Scientist: The target is a DUF4913 domain-containing protein from Streptomycetaceae: MEEVLAVHRLLAQWAGFVAGVEDGYCWCAPEYHNDMACRDGLAEVWSALPAEPAAALRPVLDRWDARFRAATVPWPGHEEDVRWWRGRIPRLLEAEPGEPLSRGWPHGWDMMPFPRPDGVRVER

The starting nanobody, numbered sequentially along its chain, is: QVQLQESGGGLVQAGGSLRLSCAGSGRTLDNDDVAWFRQAPGKEREFVSSILGGEGVSVYRDSVKGRFTIARDNAANAVYLQMNSLKPEDTAVYYCAAIDLKTDDVYWGQGTQVTVSS

Colleague: Every structure and every effect on binding here comes from a computational prediction, not a measurement.

Scientist: The first round makes G54I in the binder's CDR2. What does the glycine touch?

Colleague: That is unclear, because the starting design cannot be placed reliably on the target. With the substitution, predicted binding is far stronger, and this becomes the current lead. Ile54 rests against the target's Ala15, so a side chain here probably supplies nonpolar contact that glycine cannot.

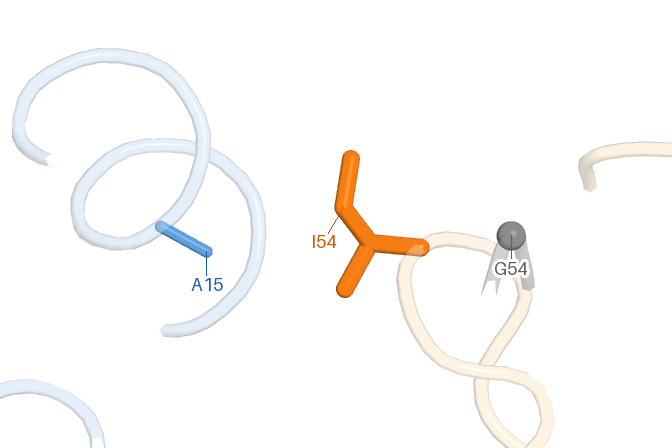
G54I beside target Ala15, with the old residue in gray, the new one in orange and the target in blue. Only one of the repeated predictions is pictured each time, with dashes for its possible hydrogen bonds; the discussion ignores those that don't recur across predictions.

Scientist: What about D33K, in CDR1?

Colleague: The binder's Asp33 lies against target His8. Lysine brings a large predicted loss and is dropped. The nanobody no longer settles into a clear position, perhaps because a long, positive side chain fits poorly beside that histidine.

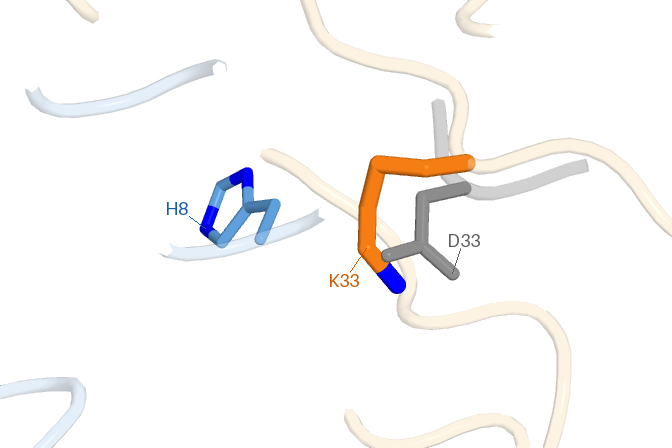
D33K beside target His8.

Scientist: And E55D in CDR2 with L101P in CDR3?

Colleague: The binder's Glu55 forms a salt bridge with target Arg63, and both touches and hydrogen-bonds to target Trp64. Its Leu101 meets target Ala12. The pair ranks better and joins the current lead. Asp55 only grazes the target's Arg63 and Trp64, and Pro101 its Ala12 and Gln13, while binder Ile99 gains contact with target Arg9. These mostly thinner contacts don't explain the gain. Proline may stiffen the loop, but neither substitution is tested alone.

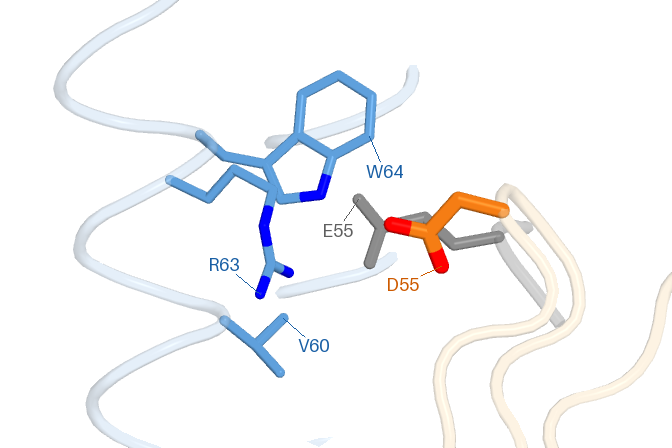
E55D with target Val60, Arg63 and Trp64.

Scientist: What does L52F do in CDR2?

Colleague: The binder's Leu52 sits against target Val60. Predicted binding is about the same, so leucine stays. Phenylalanine also reaches the target's His8, Leu11 and Ala12. Binder Asp33 gains a hydrogen bond to that histidine while binder Ile99 loses touch with it, so the changes may cancel.

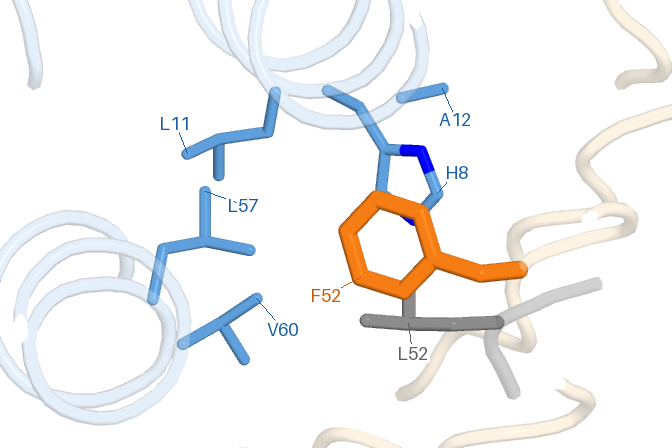
L52F among target His8, Leu11, Ala12, Leu57 and Val60.

Scientist: Suppose D33S, I99Y and P101A come together.

Colleague: In the current lead, Asp33 touches target His8, Ile99 in CDR3 spans target Leu5, His8 and Arg9, and Pro101 brushes target Ala12 and Gln13. The variant ranks far worse. It has no dependable placement, and this round cannot separate the three effects.

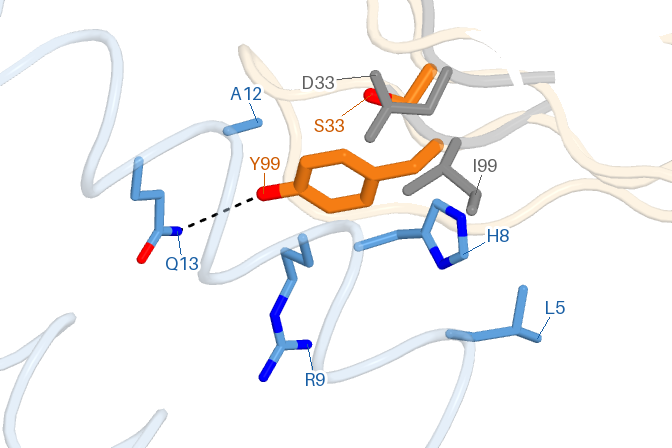
I99Y and D33S with target Leu5, His8, Arg9, Ala12 and Gln13.

Scientist: How do D33H and I54F fare?

Colleague: Binder Asp33 starts against target His8, and binder Ile54 against target Ala15 and Trp64. Together the substitutions are predicted to diminish binding. Yet His33 touches the target's His8 and Ala12 and hydrogen-bonds to the former's backbone, while Phe54 adds target Leu11, Ala12 and Val60. The richer contacts leave the loss unexplained.

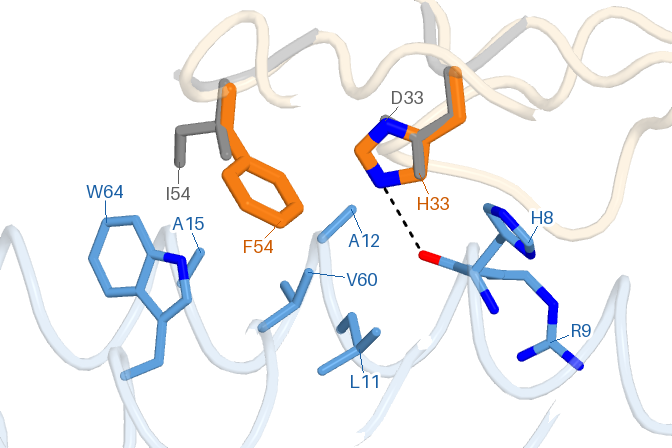
I54F and D33H with target His8, Leu11, Ala12, Ala15, Val60 and Trp64.

Scientist: What happens with V106D, in CDR3?

Colleague: The binder's Val106 leans on target Leu5. The ranking is essentially unchanged, and valine is retained. Aspartate keeps that contact and forms a salt bridge with target Arg9, which also hydrogen-bonds to the backbone of binder Thr103 and Asp105. The cost of pulling water off these polar groups may offset the new bonds.

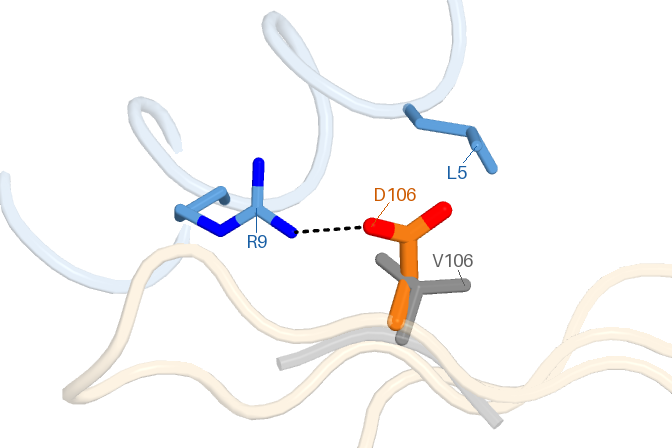
V106D with target Leu5 and Arg9.

Scientist: And I99Y by itself?

Colleague: Binder Ile99 covers the target's Leu5, His8 and Arg9. Predicted binding is far weaker with tyrosine. The ring contacts target Arg9 and Ala12, while binder Asp33 loses target His8 and binder Val106 loses target Leu5. It seems too bulky for the space and probably pushes its neighbours off the helix.

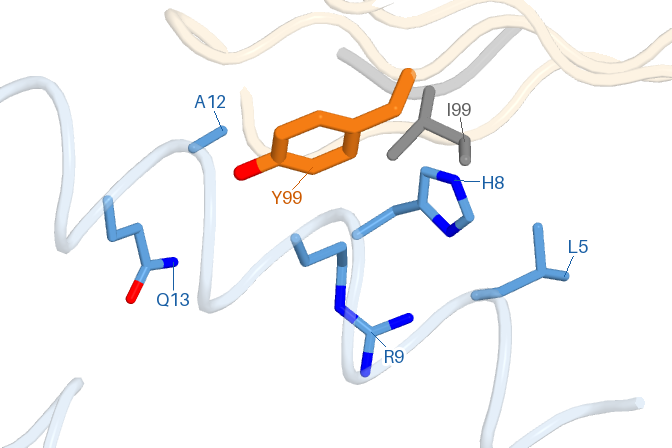
I99Y with target Leu5, His8, Arg9, Ala12 and Gln13.

Scientist: The next round combines I54D and V59F in CDR2.

Colleague: The binder's Ile54 contacts target Ala15 and Trp64, and its Val59 contacts target Ala56 and Leu57. The result is a large predicted loss, with no clear binding arrangement. Aspartate may put charge too close to a nonpolar patch, phenylalanine may crowd its site, or both.

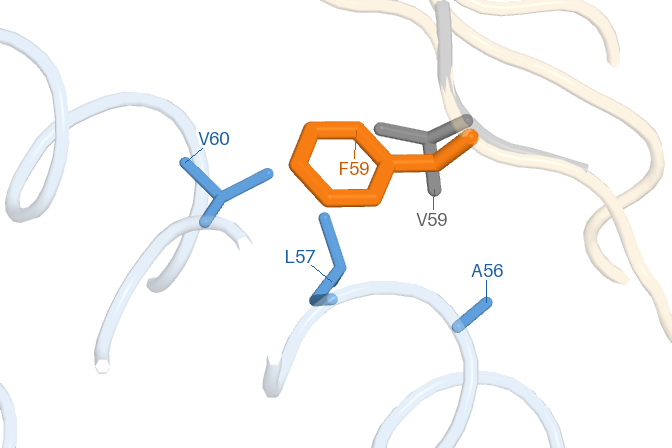
V59F, overlaid on the earlier design's pose, with target Ala56, Leu57 and Val60.

Scientist: What about P101Y with D104S, both in CDR3?

Colleague: Binder Pro101 skims target Ala12 and Gln13, and binder Asp104 has a salt bridge to target Arg9. This pair ranks worse. Tyr101 finds no consistent partner, and Ser104 touches the arginine without pairing with its charge. Losing the bridge is a plausible cause, though losing proline could also matter.

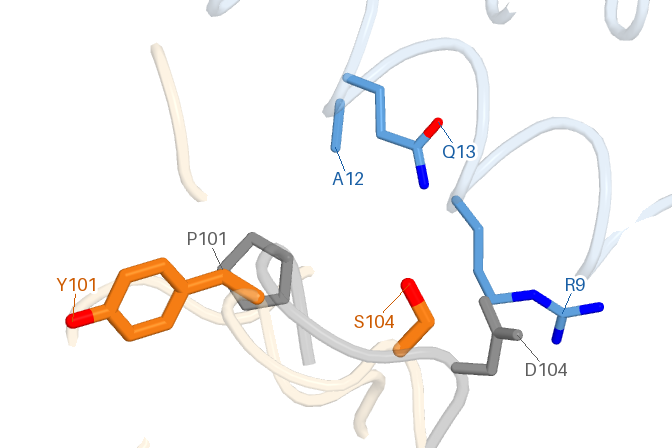
D104S and P101Y with target Arg9, Ala12 and Gln13.

Scientist: And S50L in CDR2 together with D104E?

Colleague: The binder's Ser50 nestles against target His8 and hydrogen-bonds to it, while its Asp104 pairs with target Arg9. Predicted binding is much weaker, and no reliable complex emerges. Glutamate preserves the charge, which casts suspicion on leucine, although the longer acid could contribute.

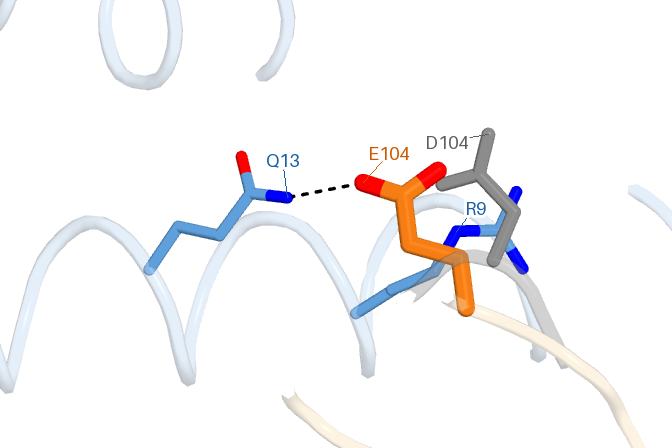
D104E with target Arg9 and Gln13.

Scientist: What does S50L do alone?

Colleague: It removes the same serine from beside target His8, and it is predicted to diminish binding sharply. Again the nanobody has no settled position. Leucine is larger and cannot make the side-chain hydrogen bond, so this spot probably suits a small polar residue. That could account for the previous round, leaving the effect of D104E unknown.

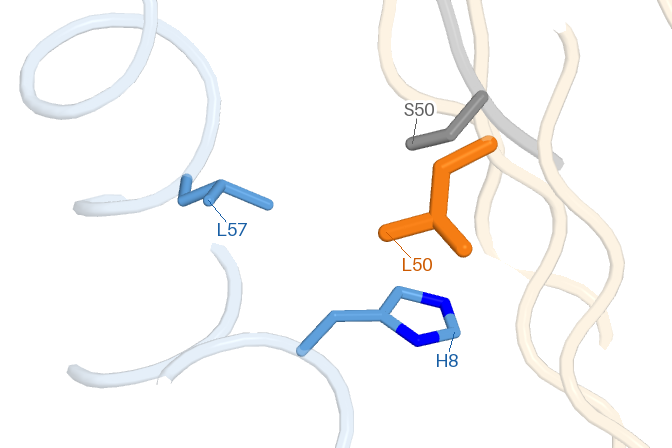
S50L with target His8 and Leu57.

Scientist: Now take I54P, I99Y and D104K.

Colleague: In the current lead, Ile54 meets target Ala15 and Trp64, Ile99 meets target Leu5, His8 and Arg9, and Asp104 bridges to that arginine. The combination ranks far worse and cannot be placed with confidence. I99Y is already damaging alone. Proline might also distort CDR2, and lysine might repel the arginine.

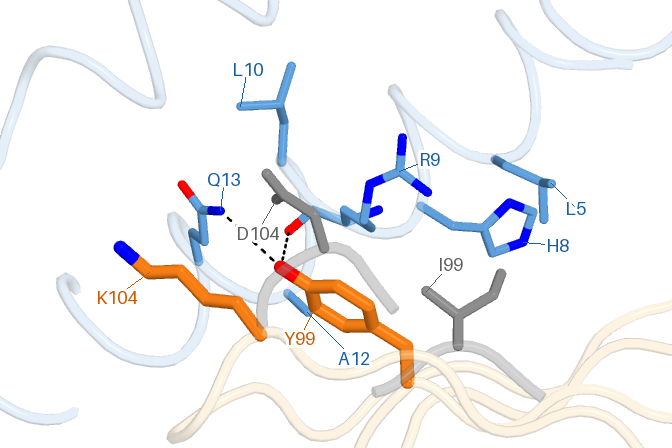
I99Y and D104K with target Leu5, His8, Arg9, Leu10, Ala12 and Gln13.

Scientist: How about I54R, G56N and V57T, all in CDR2?

Colleague: The binder's Ile54 lies on target Ala15 and Trp64, its Gly56 has no regular partner, and its Val57 just reaches target Val60 and Arg63. The set is predicted to boost binding, and all three enter the current lead. Arg54 keeps isoleucine's partners, presumably through the nonpolar stretch of its side chain. Asn56 makes no lasting contact, and Thr57 hydrogen-bonds to target Arg63. Threonine adds a hydroxyl at about valine's size, which may help, but the gain belongs to the set.

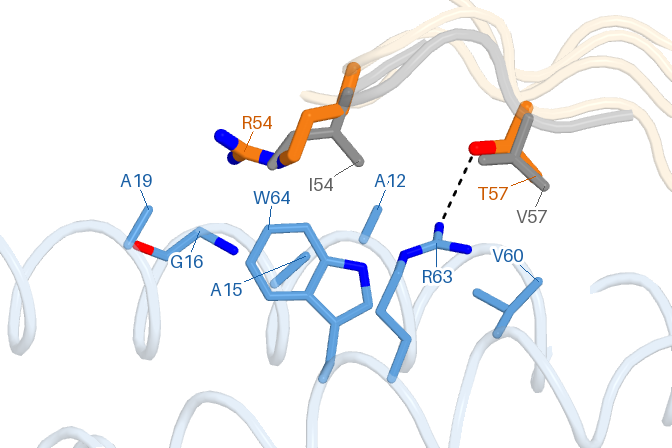
I54R and V57T with target Ala12, Ala15, Gly16, Ala19, Val60, Arg63 and Trp64.

Scientist: What follows from S50T and T57Q?

Colleague: Binder Ser50 hydrogen-bonds to target His8, and binder Thr57 to target Arg63. Changing both gives a predicted loss. The new residues keep those bonds, but the binder's framework Phe47 loses contact with target Val4. Either larger side chain may shift the fit.

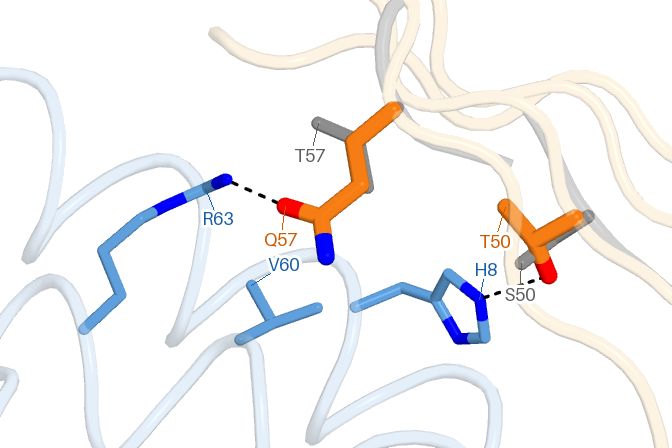
S50T and T57Q with target His8, Val60 and Arg63.

Scientist: And I99Y with D104K?

Colleague: Binder Ile99 now rests on target Leu5 and His8, while binder Asp104 lies against target Arg9 in a salt bridge. Predicted binding is far weaker, so the current lead stands. No trustworthy arrangement appears. Tyrosine's bulk and charge repulsion are plausible reasons, though lysine's own effect is not isolated.

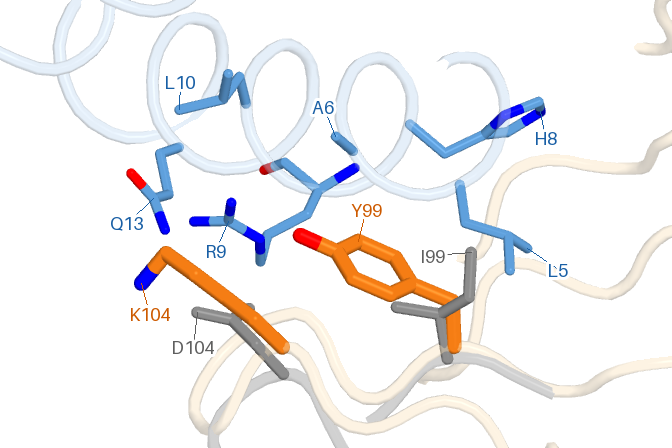
I99Y and D104K, overlaid on the earlier design's pose, with target Leu5, Ala6, His8, Arg9, Leu10 and Gln13.

Scientist: Which design is best overall?

Colleague: The one from round fourteen, which ranks far better than the start and has a confidently modelled interface. Relative to the start, it carries G54R, E55D, G56N, V57T and L101P: QVQLQESGGGLVQAGGSLRLSCAGSGRTLDNDDVAWFRQAPGKEREFVSSILGRDNTSVYRDSVKGRFTIARDNAANAVYLQMNSLKPEDTAVYYCAAIDPKTDDVYWGQGTQVTVSS

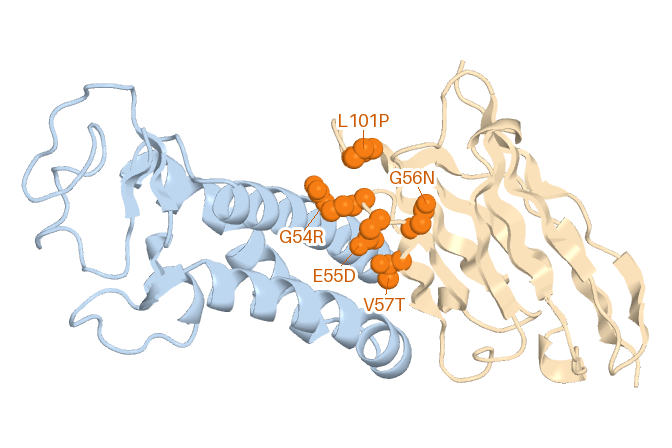
The whole final complex, with the target in pale blue, the binder in pale orange and side chains that differ from the start as orange spheres.

Scientist: So what does this target want from a binder?

Colleague: The predictions favor a close fit against its helices. Around target Leu5 and His8, that means the binder's small, hydrogen-bonding Ser50, its short, acidic Asp33 and its aliphatic Ile99, with Val106 alongside. At binder position 54, they favor a side chain with nonpolar surface for target Ala15 and Trp64, as isoleucine and arginine both offer. Binder Leu52 and Val59 cover the nonpolar patch at target Ala56, Leu57 and Val60.

The best model also gives the target's charges partners: binder Asp104 for target Arg9, binder Thr57 for target Arg63, and binder Arg61 for target Glu52. The binder's framework Phe37, Arg45, Phe47 and Trp108 together cover target Met1, Val4 and Leu5, though no round varies the framework.

The predictions argue against lysine at binder position 33, leucine at 50 and tyrosine at 99, each a large loss alone. Removing the acid at 104 or enlarging Val59 also looks unfavorable, but only on evidence from combinations. Extra contacts do not by themselves bring a predicted gain, so the favored designs preserve the snug fit around target His8 and refine the loops nearby.